# An antibody Fv against a PqqD family chaperone

Target, a lasso peptide biosynthesis PqqD family chaperone from Actinomycetes: MKQNDQTGATRFSRASTEYGDVVLDEKKGKYWHLNETATLVLTIFQQGGNHESAVSKLVAEYNVDAATAQVDVTVLYDQLQKVGLI

Starting Fv, heavy and light variable domains: VH: EVQLVESGGGLVQPGGSLRLSCAASGFTFSFAQFHWVRQAPGKGLEWVARISDSGTRTRYADSVKGRFTISADTSKNTAYLQMNSLRAEDTAVYYCARPNSDSLRTGNILHYWGQGTLVTVSS VL: DIQMTQSPSSLSASVGDRVTITCRASQDISFFRVNYLAWYQQKPGKAPKLLIYWASTLQSGVPSRFSGSGSGTDFTLTISSLQPEDFATYYCQQLLELPWTFGQGTKVEIK

Folding the sequences together gives this model.
Amino acid sequence: MKQNDQTGATRFSRASTEYGDVVLDEKKGKYWHLNETATLVLTIFQQGGNHESAVSKLVAEYNVDAATAQVDVTVLYDQLQKVGLI
Amino acid sequence: EVQLVESGGGLVQPGGSLRLSCAASGFTFSFAQFHWVRQAPGKGLEWVARISDSGTRTRYADSVKGRFTISADTSKNTAYLQMNSLRAEDTAVYYCARPNSDSLRTGNILHYWGQGTLVTVSS
Amino acid sequence: DIQMTQSPSSLSASVGDRVTITCRASQDISFFRVNYLAWYQQKPGKAPKLLIYWASTLQSGVPSRFSGSGSGTDFTLTISSLQPEDFATYYCQQLLELPWTFGQGTKVEIK
Repeated sequence: MKQNDQTGATRFSRASTEYGDVVLDEKKGKYWHLNETATLVLTIFQQGGNHESAVSKLVAEYNVDAATAQVDVTVLYDQLQKVGLI
Repeated sequence: EVQLVESGGGLVQPGGSLRLSCAASGFTFSFAQFHWVRQAPGKGLEWVARISDSGTRTRYADSVKGRFTISADTSKNTAYLQMNSLRAEDTAVYYCARPNSDSLRTGNILHYWGQGTLVTVSS
Repeated sequence: DIQMTQSPSSLSASVGDRVTITCRASQDISFFRVNYLAWYQQKPGKAPKLLIYWASTLQSGVPSRFSGSGSGTDFTLTISSLQPEDFATYYCQQLLELPWTFGQGTKVEIK
């Protein structure tokens, strides 16, 4: 019986640090150390958000232009997907 | 190619002010935290200040709190250290340093360091 | 604040020697079973260079003669066979909590 990331809370453990979240893949024993931006973007995608939601949140909270935020969200989405966090 | 270049160091009298800059280039991801680490002549490394990748959270060593201000301009990939009320003990080479924000594995490890800029506080 | 203490403060060794530097934290610097310790090398007039992070993970491009070990409060940097280019000062750093703190440094000189 295999859980996916959205429903498998027991596979991933997540703890906050001063500079972002540490995520442990309990199945593979691997750690991911996210900064604040990566933490925010991961949270948005895990809650069912999309690229535009993540871009809008970054622009609203981090005082960055939309073009910059779009590039960063695209890069980060690909990284998060590649490592299986989304 | 990843680069950090500090500038703005020089000779200043006690009580004076100086503003350091750290220009970053060659990174894919625009958001990164920046740190300032200093080294007095012949001495070890001392962490000075940090600004978060969001630009909203700052922390300072007790020795500089209230006198130094770290800031960042994400659109220029540049961090700054405003140093006020300078003292002789602030004499040091000031390094900027930052993590590899393009990696999800290394967190806040200081992978990249600039060449340093010398600040001399002397009458 | 977490204090980091290195030993020795300096040492002299010959090319080919095994060199061991220790670093002790004033409190446990692990979190979520990760040791928040890094080792840096610094040559005169140059910025520090990262050697090892998470206590034992070798940074890309660093020669395999460098290794790190330890956990909790006690950590060791080992150079298995000292080379002429390894003359430098070595620093440990905790990165569990701010203010981040460095050990006082260990200067390695050739005999």

Numbering is sequential along each chain. Antibody residues are marked heavy or light, and unmarked residues belong to the target. All structures and changes in binding described here are predictions, not measurements.

The site spans strands and helices. At the start, CDR-L1 lies across the strands bearing A15, V22 and Y31, while CDR-H3 runs alongside H33 and reaches the helical residues Q79 and L80. CDR-H2 faces E36 and T37 on a helix and E18 in a loop, and CDR-H1 meets Y62, V64, D72 and L76. Each round mutates the current lead, the best design so far, and is judged against it.

## Contacts with L76, H33 and Y19

Round 1 combines heavy F29S and light W54N. Predicted affinity is lower than that of the current lead. Heavy F29 rests against L76 and light W54 against H33, whereas the variant cannot be placed reliably. Small polar side chains probably bury less surface than these rings, though either mutation could be responsible.

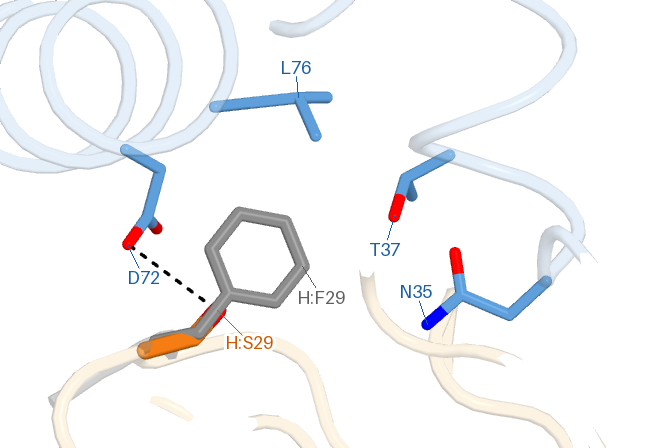
Heavy F29S near T37, D72 and L76, with the old side chain gray, the new one orange and target residues blue. Throughout, dashed lines are the polar contacts of just the one model drawn; the text follows the consensus of the predictions, so the two can differ.

Round 2 makes heavy N108L, which is modelled as an affinity-reducing mutation. The asparagine lies against Y19, and with leucine the binding geometry becomes uncertain. This spot may prefer a polar amide, but the contacts do not establish why.

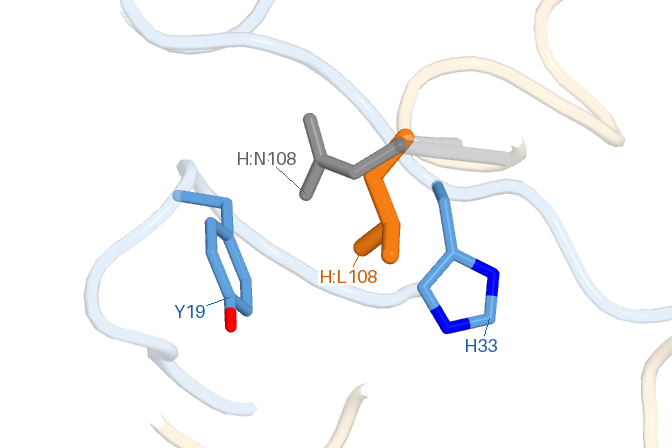
Heavy N108L beside Y19 and H33.

## CDR-H3 and the surface around L34

Round 3 introduces heavy S52R, S54T and L104W with light L98P, a large predicted setback for binding. In the current lead, both serines hydrogen-bond to E36, heavy L104 sits among L34, Q79 and L80, and light L98 touches E18. No dependable complex emerges for the variant. Crowding by arginine or tryptophan is plausible, but the effects cannot be separated.

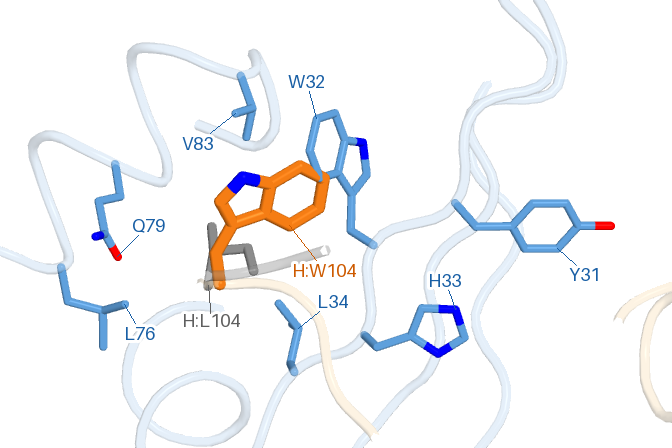
Heavy L104W near W32, L34, Q79 and V83, with the variant laid onto the earlier design's pose.

Round 4 takes heavy D53H and L104F with light R33N and L96Q. The computed verdict is an impaired binder, and its placement is unresolved. The light positions only graze the target, whereas heavy D53 hydrogen-bonds to T37 and the backbone of E36 and T37. Disturbing that network is one possible cause. The starting design remains the current lead.

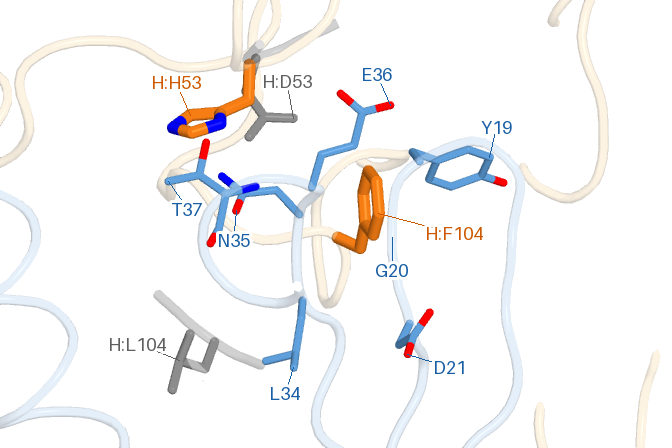
Heavy L104F and D53H near L34, N35, E36 and T37, with the variant laid onto the earlier design's pose.

Round 5 pairs heavy L104F with light L98T. Predicted affinity is much higher. Phenylalanine keeps leucine's contacts, including the backbone hydrogen bond with H33, and extends to W32, A38, L76 and V83. Light T98 gives up the contact with E18. Elsewhere, hydrogen bonds appear from heavy D53 to N35, heavy S54 to E36 and light W54 to H33.

Better filling of a largely hydrophobic pocket is the likeliest explanation, though neither mutation is tested alone. Heavy L104F also appears in round 4, so a mutation's company matters. Both mutations enter the current lead.

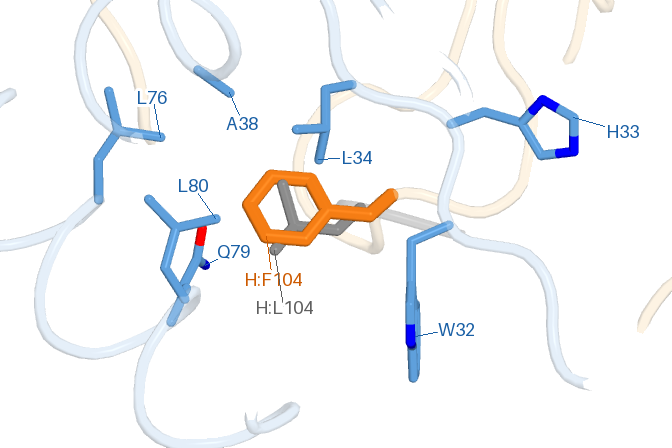
Heavy L104F among W32, L34, A38, L76, Q79 and L80.

## CDR-H2 and the region around E18 and E36

Round 6 makes heavy S52Y, which is predicted to be strongly affinity-reducing. Serine hydrogen-bonds to E36, while the tyrosine variant has no trustworthy pose. Tyrosine retains a hydroxyl but holds it much farther out. Together with the arginine of round 3, this suggests there is little room here.

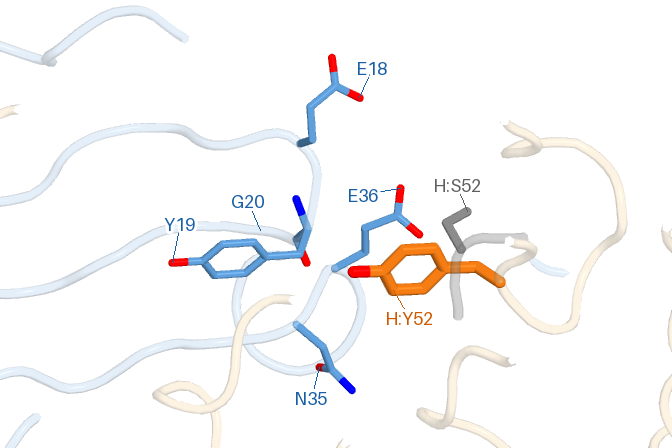
Heavy S52Y near E18, Y19 and E36, with the variant laid onto the earlier design's pose.

Round 7 introduces heavy D53L, a major setback for modelled binding. The aspartate sits close to the like charge of E36, yet it hydrogen-bonds to N35, T37 and the backbone of E36 and T37. Leucine's side chain can make no such bonds, and the complex becomes uncertain. A carboxylate suits the exposed backbone amides at the start of a helix, which probably outweighs the repulsion.

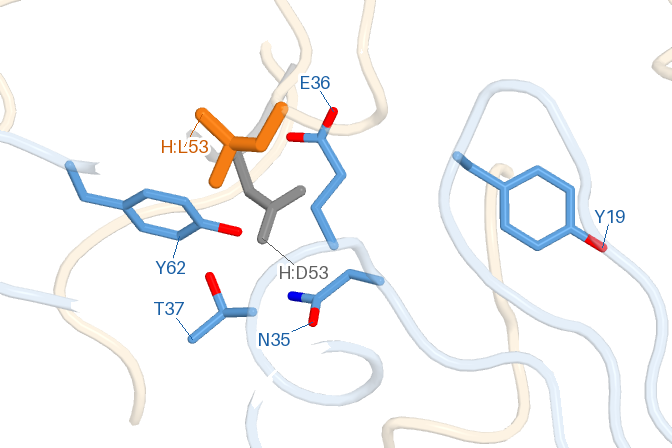
Heavy D53L near N35, E36 and T37, with the variant laid onto the earlier design's pose.

Round 8 tests heavy S54D. The prediction is a badly impaired binder, with no reliable placement. Serine hydrogen-bonds to E36 through both side chain and backbone, and touches Y62. Aspartate probably replaces a hydroxyl donor with a charge that E36 repels. Adjacent positions can thus need quite different chemistry.

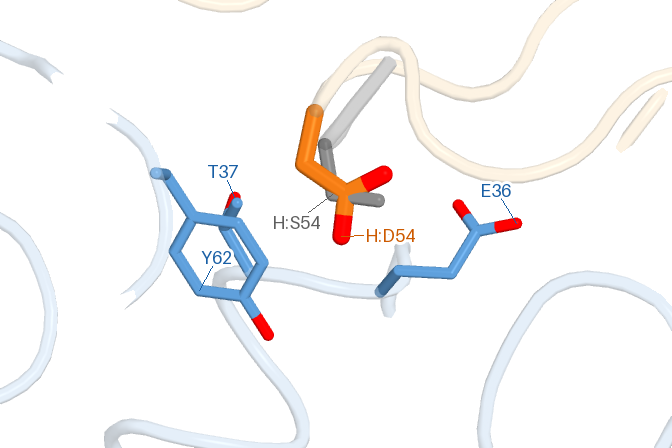
Heavy S54D beside E36, T37 and Y62.

Round 9 combines heavy S30K, D53K and R57K with light F31Q. Expected affinity is far lower, and the variant's position on the target is unclear. The original residues supply hydrogen bonds to D72, the network around T37, a salt bridge to E18 and contact with A15 and T17, respectively. Adding positive charge near an acidic surface apparently cannot replace these specific interactions.

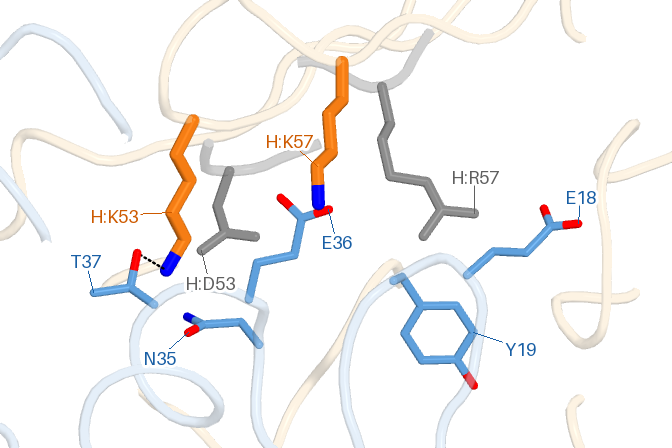
Heavy D53K and R57K near E18, N35, E36 and T37.

Round 10 makes heavy F31Y, R50N, S54A and G107F, a set computed to reduce affinity sharply. Heavy Y31 adds L58 to its neighbours, and heavy F107 spreads over T17, Y19, V22, H33 and L34, where glycine hardly reaches the target. However, heavy A54 loses the bonds to E36, and heavy N50 loses the bond to the E18 backbone, although heavy R59 and light T98 gain bonds to E18.

Bonds from heavy S30 to the D72 side of the site, heavy D53 to N35 and heavy F104 to H33 are also lost. The added bulk may displace the loops, gaining surface at the cost of polar fit.

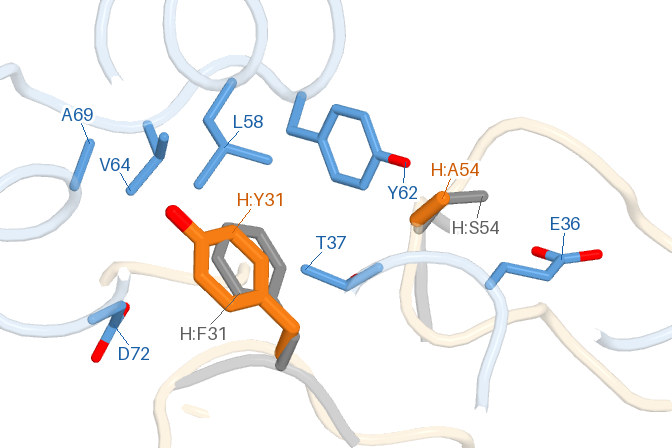
Heavy F31Y and S54A near E36, L58, Y62, V64 and D72.

Round 11 introduces heavy R57Y, a large setback for predicted binding. Arginine forms a salt bridge with E18, which neutral tyrosine cannot reproduce, and no convincing pose results. Charge and reach probably both matter. Round 9 carries too many other mutations to show whether lysine would do.

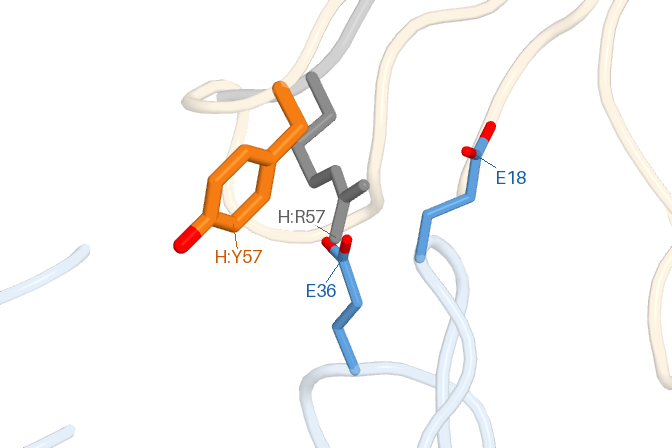
Heavy R57Y near E18 and E36.

## CDR-L1 and the target's strands

Round 12 tests light Y36T. The modelled verdict is a severely impaired binder. Tyrosine both leans on Y19 and hydrogen-bonds to it, while threonine makes no lasting contact, presumably because it is too short. Heavy R50 picks up contact with Y19 and other contacts shift, evidently without compensating.

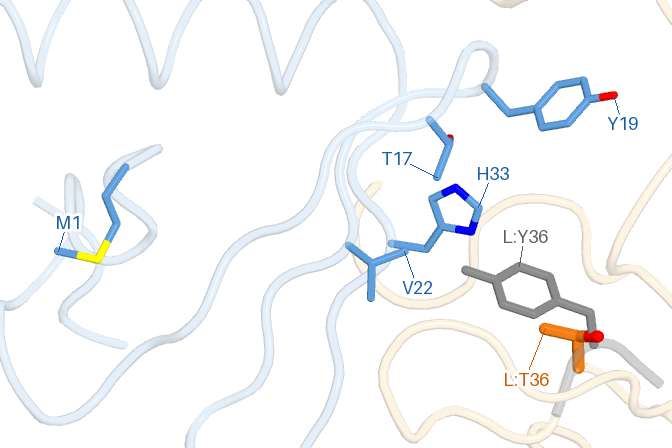
Light Y36T near T17, Y19, V22 and H33.

Round 13 combines heavy F29Y and R105A with light F31H and E97G. Predicted affinity is about the same. Heavy Y29 keeps the contacts with D72 and L76. Heavy A105 gives up W32 but escapes the like charge of K30. Light H31 trades contact with M1, A15 and T17 for a hydrogen bond to the S16 backbone, and light G97 just brushes E18. These positions may be tolerant, or their effects may cancel. The round 5 design stays the current lead.

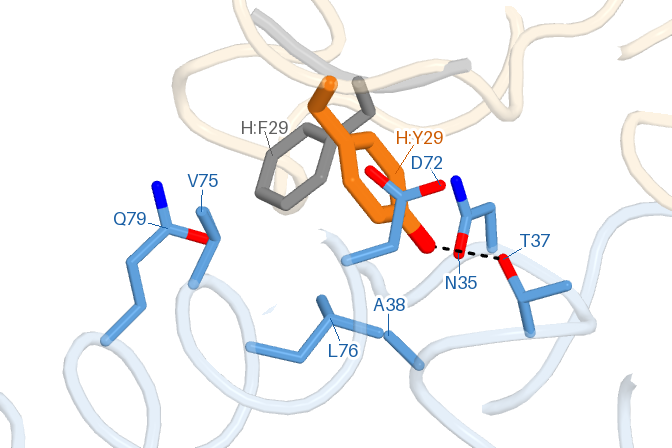
Heavy F29Y near D72, V75, L76 and Q79.

Round 14 pairs heavy F104L with light F32L, which is predicted to reduce affinity greatly. Both positions keep their backbone hydrogen bonds, but heavy L104 no longer reaches W32, A38 or L76. Light L32 retains V22 while losing Q3, S13, R14, A15 and L24, and the salt bridge from light R33 to E26 disappears. Both sites seem to favor a broad ring, although their shares of the loss are unknown.

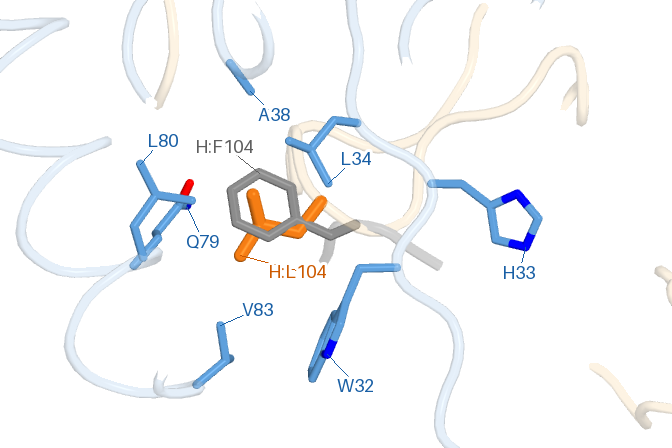
Heavy F104L among W32, L34, A38, Q79, L80 and V83.

## The helical side around E61 and D72

Round 15 introduces heavy T56R, an improvement for predicted binding. Threonine only skims E36 and E61, whereas arginine forms a salt bridge with E61. Light F32 loses its backbone bond to Y31, and heavy R105 is no longer close to K30. The gain plausibly comes from reaching an acidic partner from a position that had little to lose. Heavy R56 joins the current lead.

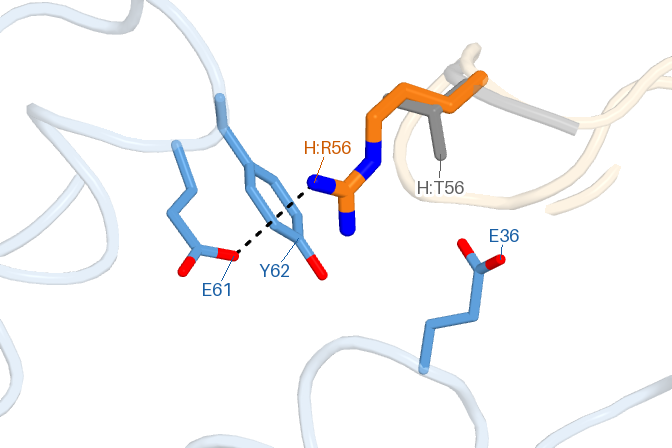
Heavy T56R near E36, E61 and Y62.

Round 16 takes heavy F29I and F31L with light F31W and T57E. The computed verdict is an improved binder. Heavy I29 keeps V75 and L76 and exchanges Q79 for D72. Heavy L31 keeps Y62 and V64, exchanges T37 for L58, and forms a backbone hydrogen bond to D72, while heavy S30 loses its side-chain bond there. Light W31 adds V22 to A15 and T17, light F32 regains its bond to Y31, and light E57 stays clear of the target.

Aliphatic side chains may fit the helical side better, and a larger ring the strands, but no single mutation can take the credit. All four are kept.

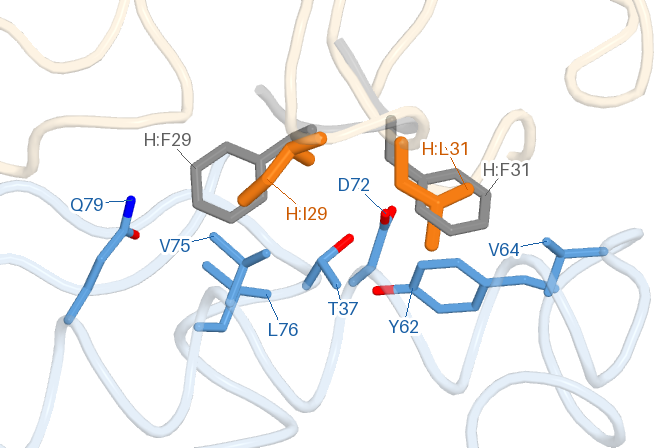
Heavy F31L and F29I near Y62, V64, D72, V75 and L76.

## What this target wants from a binder

The round 16 design is the best overall, with a confidently modelled interface and much better predicted binding than the start. It carries heavy F29I, F31L, T56R and L104F, and light F31W, T57E and L98T.

Final Fv: VH: EVQLVESGGGLVQPGGSLRLSCAASGFTISLAQFHWVRQAPGKGLEWVARISDSGRRTRYADSVKGRFTISADTSKNTAYLQMNSLRAEDTAVYYCARPNSDSFRTGNILHYWGQGTLVTVSS VL: DIQMTQSPSSLSASVGDRVTITCRASQDISWFRVNYLAWYQQKPGKAPKLLIYWASELQSGVPSRFSGSGSGTDFTLTISSLQPEDFATYYCQQLLETPWTFGQGTKVEIK

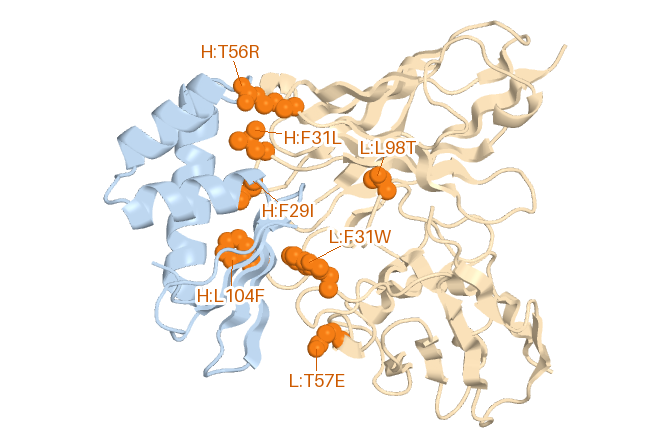
The final complex, with the target pale blue, the binder pale orange and side chains that differ from the start as orange spheres.

The predictions favor hydrophobic side chains matched to each surface. Phenylalanine at heavy 104 fills the pocket around L34, L76 and L80, aromatic rings at light 31 and 32 cover the strands, and isoleucine and leucine at heavy 29 and 31 suit the helical side. These preferences come from combined mutations, so they are less certain individually.

Single mutations give clearer evidence for the polar positions. The predictions favor serines at heavy 52 and 54 for E36, aspartate at heavy 53 for the helix start at T37, and arginines at heavy 56 and 57 for E61 and E18. Near Y19, they favor keeping light Y36 and heavy N108.

They argue against bulk at heavy 52, negative charge at heavy 54, removing the carboxylate of heavy 53, and adding surface contact at the expense of established hydrogen bonds.